The target is a putative DNA-binding protein from Enterobacterales, possibly just one domain of it.

Target sequence: MPVSDTPEQAENMRIRAELVTIINNWIEQQGFSQAQAASALGVTQPRISELARGKIQIFSIDKLITMMAHAGLHIQRIEVQYPHAA

Starting nanobody, numbered sequentially along the chain: QVQLVESGGGSVQAGGSLRLSCAASGTTSSIYTMGWFRQAPGKEREGVAALLTLLGRTYYADSVKGRFTVSLDNAKNTVYLQMNSLKPEDTALYYCAASPLVTTRPLRADLYDYWGQGTQVTVSA

Predicted complex (target, then binder):
């Protein structure tokens, strides 16, 4: 369903969605239990359960980046689309 | 507090096409996944197609890949299922569903909070 929030809020939520899906795919590829994922990401098991369910509203971008860094997941490149000149 | 209303069902001959629509209303700002499910008589409900609204990412059951396309019109709060090359096996009641969750497995029915009433699709040989 389309997000009707401000463009700023929509972009923030889009980034959270991207990072959450990246982390969840990585957990699956590693074959981690929730306990192993919690240890690797530096959070509690209940937080992993919430992450696995895709509850993006309770994870800030700062928190997601911190979790990734704890596990050694590093963002290598950020590409930006610039607005067209009017 | 999300309402989903499907339309576009009907009868077609094998090889034909139909486009299903699902209009969403209510508090839709936090709906992050939209899915299409179907249930034939005597069978379990199965996920057909889904879309992550924030990322535009789409997912399809293997049985419909290459034939069905899910899409979203943000301005109309409407998700579509374009069904081409229809087969008798596609005969089912088709449901639209919505979720506030972002998941890597959006064809699972247990992830969805809101469901439409369903629209019948019948494909004759």
């Amino acid at each position: 369903m389309p997000v009707s929030d401000t463009p700023e809020q929509a972009e923030n939520m889009r980034i959270r969605a991207e990072l959450v899906t990246i982390i969840n795919n990585w957990i699956e590829q590693q074959g981690f239990s929730q306990a192993q994922a919690a240890s690797a990401l530096g959070v509690t098991q209940p937080r992993i359960s919430e992450l696995a369910r895709g509850k993006i509203q309770i994870f800030s971008i700062d928190k997601l980046i911190t979790m990734m860094a704890h596990a050694g997941l590093h963002i290598q490149r950020i590409e930006v689309q610039y607005p067209h000149a009017a | 507090q999300v309402q989903l209303v499907e339309s576009g069902g009907g009868s077609v001959q094998a090889g034909g096409s139909l486009r299903l629509s699902c209009a969403a209303s209510g508090t839709t700002s936090s709906i992050y996944t939209m899915g299409w499910f179907r249930q034939a008589p005597g069978k379990e409900r199965e996920g057909v197609a889904a879309l992550l609204t924030l990322l535009g990412r789409t997912y399809y059951a293997d049985s419909v890949k290459g034939r069905f396309t899910v899409s979203l019109d943000n301005a109309k709060n409407t998700v579509y299922l374009q069904m081409n090359s229809l087969k008798p096996e596609d005969t089912a009641l088709y449901y639209c569903a919505a979720s506030p969750l972002v998941t890597t497995r959006p064809l699972r029915a247990d992830l969805y909070d809101y469901w439409g009433q369903g629209t019948q699709v019948t494909v004759s040989a």

All structures here were predicted, and every verdict on binding came from scoring those modelled interfaces rather than from measurement.

## Design 1: L54Q and L101T

The nanobody's L54, in CDR2, lay against the target's M13, R14 and A17, while L101, in CDR3, rested on the target's R53, G54 and K55. Replacing them with glutamine and threonine was predicted to diminish binding sharply. The complex could no longer be modelled with confidence. Both mutations exchanged a leucine for a polar residue, so lost hydrophobic contact was a plausible cause, though either site could have been responsible.

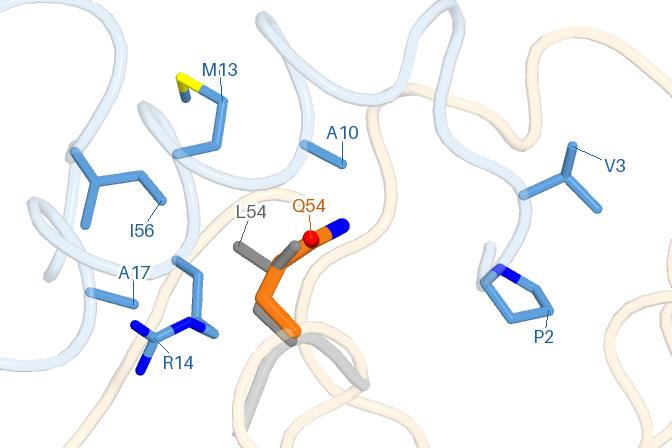
L54Q near target M13, R14 and A17, with the old side chain gray, the new one orange and target residues blue. Throughout, dashed lines are the polar contacts of just the one model drawn; the text follows the consensus of the predictions, so the two can differ.

## Design 2: R57I

R57, in CDR2, formed a salt bridge with the target's E18. With isoleucine there, the design scored below the starting nanobody. The new residue made no lasting contact with the target. Since this was the only mutation, the charge pair probably mattered in this pose, and a short, uncharged side chain could not stand in for it.

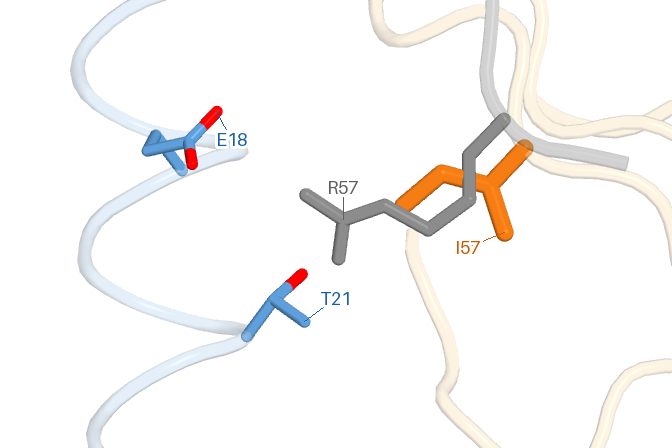
R57I with target E18 and T21.

## Design 3: P100R and V102I

In CDR3, P100 only grazed the target's G54. V102 packed against the target's A17 and I56 and shared a backbone hydrogen bond with G54. Together, P100R and V102I were predicted to be very harmful. I102 kept valine's contacts, but R100 found no stable partner, and the nanobody's T104 came away from the target's T21. Losing the rigid proline may have disturbed the loop, although the extra bulk at 102 could also have contributed.

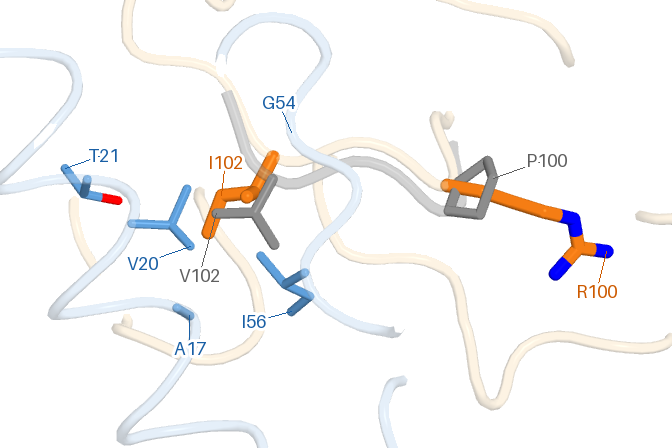
V102I and P100R with target A17, G54 and I56.

## Design 4: I31L and L101P

I31, in CDR1, touched the target's N-terminal M1, and L101 covered the target's R53 to K55. The design carrying I31L and L101P scored far below the current lead and gave no reliable pose. Proline was the likelier culprit, since it removes much of the packing surface and constrains the backbone right beside V102's hydrogen bond, but the two mutations were not separated.

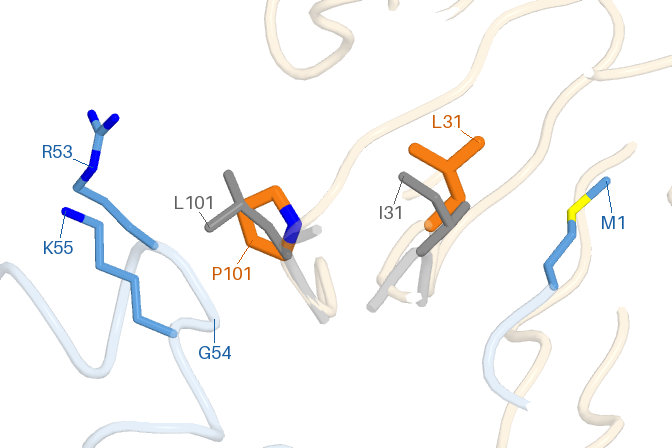
L101P and I31L with target M1, R53, G54 and K55.

## Design 5: T28I and V102F

T28, in CDR1, brushed the target's M1 and P2, while V102 sat against the target's A17 and I56. Introducing isoleucine at 28 and phenylalanine at 102 was predicted to diminish binding greatly. No convincing complex emerged. An aromatic ring may have been too large for valine's place, though T28I could have shared the blame.

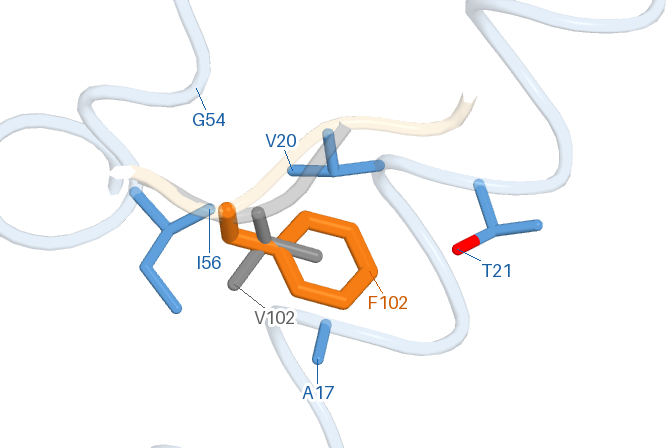
V102F with target A17, V20, G54 and I56.

## Design 6: Y32F and R57Q

Y32, in CDR1, packed against the target's M13, I56 and Q57, and the nanobody's R57 paired with the target's E18. The combination of Y32F and R57Q was predicted to be harmful. Phenylalanine preserved all three of tyrosine's contacts, whereas glutamine did not hold on to the target. As in design 2, the missing salt bridge was the simplest explanation.

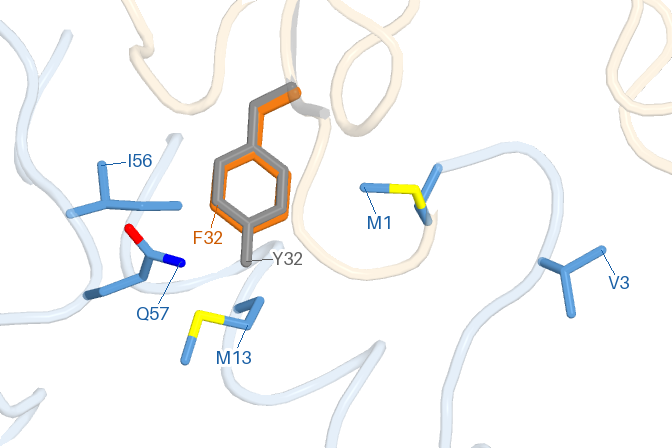
Y32F with target M13, I56 and Q57.

## Design 7: R57H and L101Q

Here histidine replaced the arginine that bridged to the target's E18, and glutamine replaced the leucine lying along the target's R53 to K55. The result scored below the current lead. H57, shorter than arginine and mostly neutral, made no persistent contact, and Q101 packed only against R53. Either loss could have accounted for the drop.

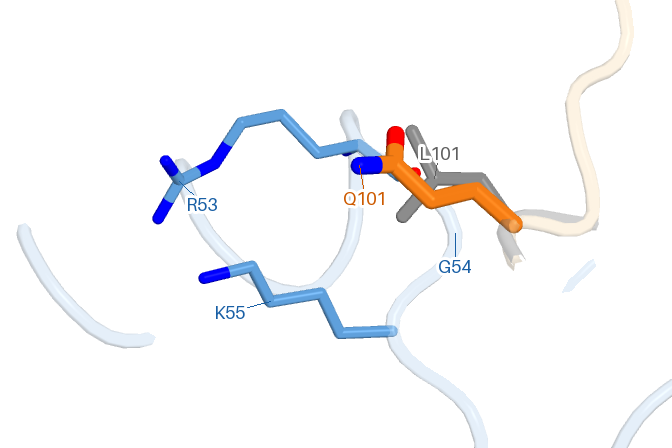
L101Q with target R53, G54 and K55.

## Design 8: M34V and L101Y

M34, in CDR1, touched the target's M1, and L101 still lay along the target's R53 to K55. M34V with L101Y was predicted to boost binding, and this design became the current lead. Both new residues kept their predecessors' partners. The target's R53 also gained a hydrogen bond to the backbone of the nanobody's L111 and a salt bridge to its D113. Tyrosine's broad ring may have seated CDR3 better against that stretch, though V34 could also have helped.

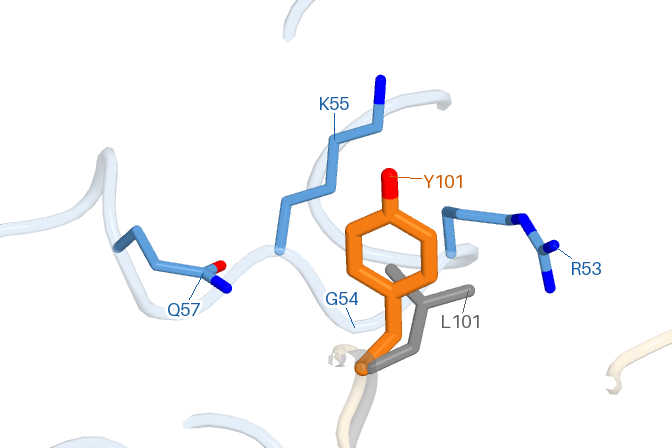
L101Y with target R53, G54, K55 and Q57.

## Design 9: L52Y and Y101L

L52, in CDR2, made only glancing contact with the target's T21, and Y101 packed on the target's R53 to K55. With tyrosine at 52 and leucine restored at 101, the design scored far below the current lead. Both positions kept their partners, but the nanobody's I31, L54 and T104 lost contact with the target's M1, A17 and T21, respectively. Losses across all three CDRs suggested that the bulkier Y52 had shifted the fit, so this was no clean test of Y101.

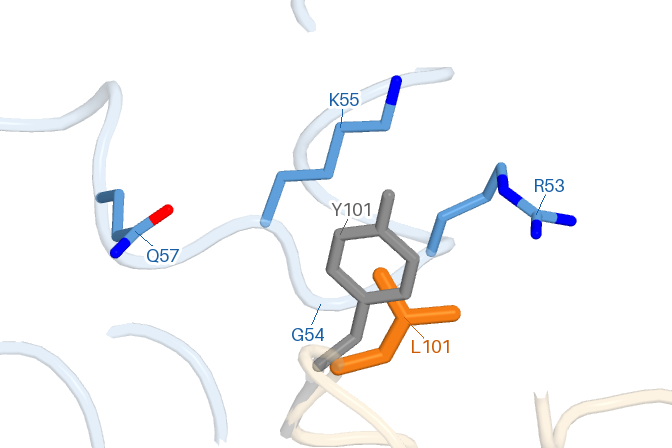
Y101L with target R53, G54, K55 and Q57.

## Design 10: S29R and R57F

S29, in CDR1, skimmed the target's first four residues, while R57 held the target's E18. S29R and R57F together were predicted to be strongly harmful. R29 only brushed P2 to S4, F57 had no steady partner, and the nanobody's L111 lost its hydrogen bond to the target's R53. An arginine near the target's uncharged N-terminal residues apparently offered nothing to offset the broken salt bridge.

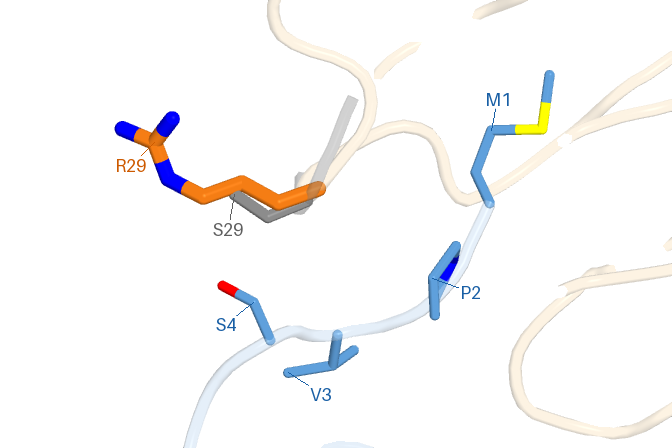
S29R with target M1, P2, V3 and S4.

## Design 11: Y32W and Y101A

The nanobody's Y32 lay against the target's M13, I56 and Q57, and Y101 against the target's R53 to K55. Enlarging the first to tryptophan and trimming the second to alanine was predicted to diminish binding. W32 retained its partners, but A101 reached only G54, and the bonds from the nanobody's L111 and D113 to R53 both disappeared. That fitted the idea that a large side chain at 101 supported this part of the interface.

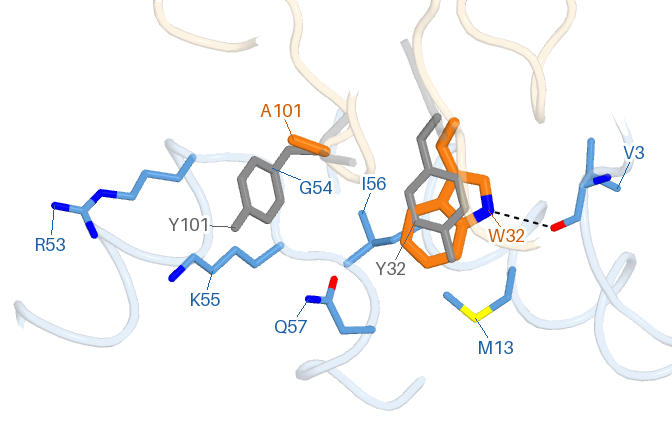
Y32W and Y101A with target M13 and R53 through Q57.

## Design 12: L54R and R105G

L54 covered the target's M13, R14 and A17, and R105, in CDR3, formed a salt bridge with the target's E28. The L54R and R105G design scored far below the current lead, with no trustworthy pose. Arginine would have brought positive charge to a largely hydrophobic patch beside R14, while glycine removed a charge pair and probably loosened the loop. Either might have been enough.

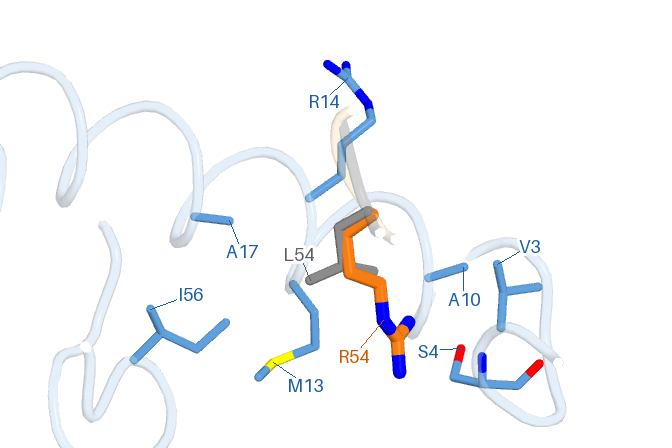
L54R with target A10, M13, R14 and A17.

## Design 13: Y32H and L55I

Y32 packed on the target's M13, I56 and Q57, and L55, in CDR2, on the target's A17 and E18. Histidine at 32 with isoleucine at 55 was predicted to be harmful. I55 kept its partners and added R14, which the neighbouring L54 lost. H32 only grazed the target's P2, M13 and I56, and the nanobody's L111 and D113 let go of the target's R53. The smaller, more polar ring was probably a poorer match for methionine and isoleucine.

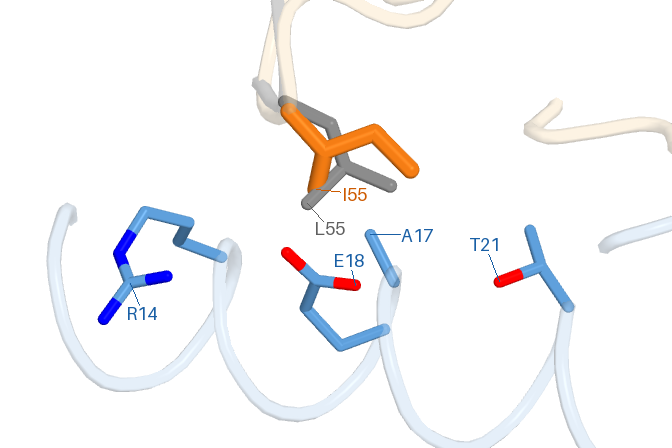
L55I with target R14, A17, E18 and T21.

## Design 14: T103L and T104R

In CDR3, T103 had no regular contact with the target, and T104 packed against the target's T21 and N25. T103L with T104R was predicted to be helpful, making this design the current lead. L103 barely reached the target's R53, but R104 packed on N24, hydrogen-bonded to N25 and formed a salt bridge with E28. Arginine's reach and charge suited that polar helix face and probably drove the gain, although it was not tested alone.

The improvement came despite three lost contacts: the nanobody's R57 with the target's E18, V102 with A17, and L111 with R53. The E18 salt bridge thus appeared dispensable in this arrangement.

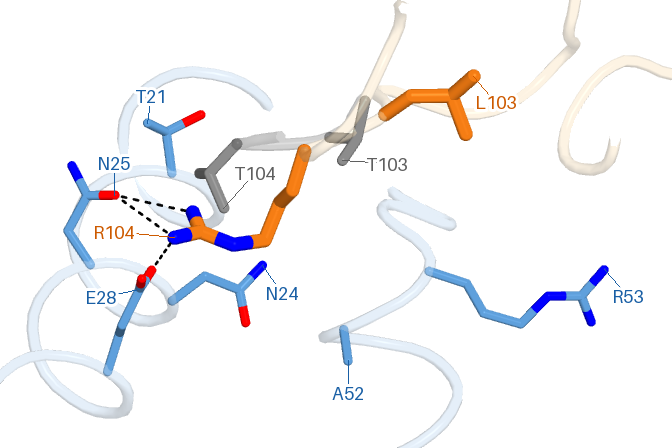
T104R and T103L with target N24, N25, E28 and R53.

## Design 15: S29T

S29 lightly touched the target's M1, P2, S4 and D5. With threonine as the sole mutation, the design scored above the current lead and replaced it. T29 itself made no consistent target contact. Elsewhere, the nanobody's Y101 exchanged the target's R53 for Q57, and Y32 lost Q57. These contacts did not explain the gain, which may have come indirectly through the shape of CDR1.

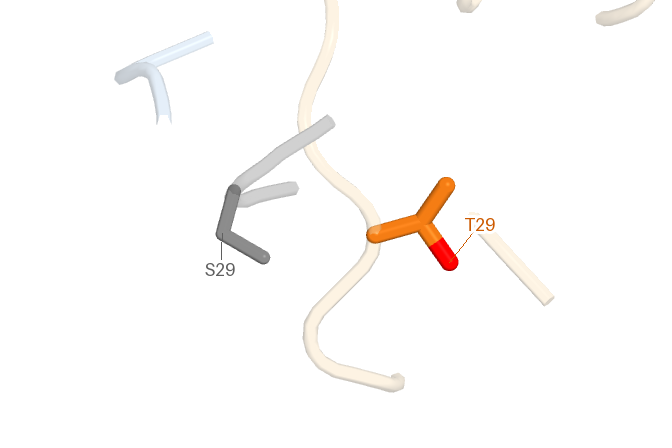
S29T, with the old binder laid onto the new pose and no target residue close enough to draw.

## Design 16: I31Y and Y32T

By now I31 only brushed the target's M1 and P2, while Y32 packed on the target's M13 and I56. I31Y with Y32T was predicted to diminish binding. Y31 found no stable contact, T32 merely grazed the target's I56 and Q57, and framework residue V79 lost the target's M1. The nanobody's T28 and T29 gained hydrogen bonds to the target's D5 and Q57, and V102 regained A17, but these apparently could not make up for the missing ring at 32.

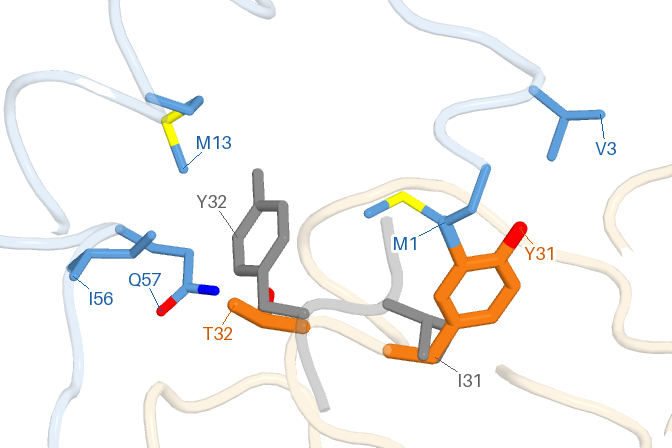
Y32T and I31Y with target M1, M13, I56 and Q57.

## Design 17: T53I and R104S

T53, in CDR2, barely met the target's M1, whereas R104 engaged the target's N24, N25 and E28. The design with T53I and R104S scored below the current lead. I53 packed on M1 and P2, while S104 managed only a hydrogen bond to N24. The nanobody's Y101 moved from the target's Q57 back to R53, V102 regained A17, and V79 lost M1. Losing arginine's bonds to N25 and E28 probably outweighed the added packing.

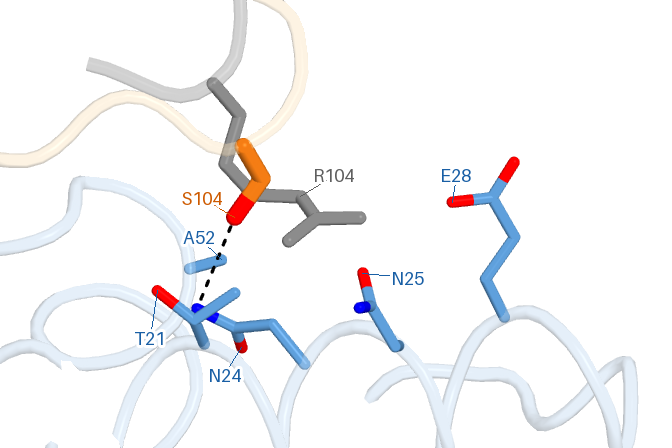
R104S with target N24, N25 and E28.

## Design 18: V34P and V102L

V34 rested on the target's M1, and V102 packed on the target's I56 while bonding to G54 through its backbone. V34P with V102L was predicted to be harmless but no better, so the current lead stayed. P34 only grazed M1, whereas L102 kept the hydrogen bond and packed on A17, G54 and I56. A modestly larger aliphatic residue seemed to fit at 102, though a gain there and a loss at 34 might have cancelled.

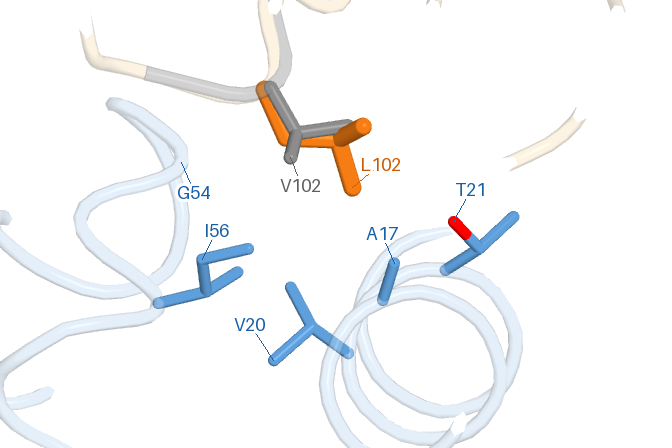
V102L with target A17, G54 and I56.

## The final design and the target's preferences

Design 15 was the best overall, carrying S29T, M34V, L101Y, T103L and T104R. It scored far above the starting nanobody, and its interface was predicted with confidence.

Final sequence: QVQLVESGGGSVQAGGSLRLSCAASGTTTSIYTVGWFRQAPGKEREGVAALLTLLGRTYYADSVKGRFTVSLDNAKNTVYLQMNSLKPEDTALYYCAASPYVLRRPLRADLYDYWGQGTQVTVSA

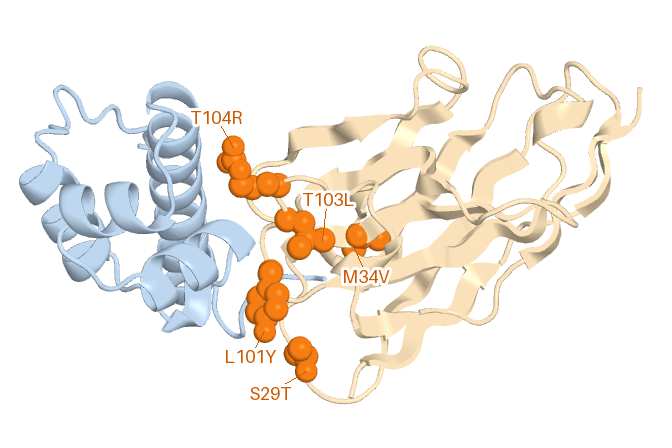
The whole final complex, with the target pale blue, the binder pale orange and side chains that differ from the start as orange spheres.

The predictions favored hydrophobic cover for the target's M13, A17 and I56, supplied by an aromatic residue at nanobody position 32, leucines at 54 and 55, and a modest aliphatic residue at 102. The target's M1 nestled against the nanobody's A24, V34, N77 and V79. Along the target's G54 to Q57, the preferred arrangement was tyrosine at 101, flanked by backbone hydrogen bonds from P100 to Q57 and from V102 to G54. The target's N24, N25 and E28 suited a long, positive side chain, provided by R104. Threonine was favored over serine at 29, for no clear reason.

The predictions argued against polar or charged residues at 54, small or polar ones at 32 and 101, replacing P100, and aromatic bulk at 52 or 102, although all of these came paired with other mutations. They also favored keeping arginine at 57 wherever it could pair with the target's E18, a bridge the best design did without.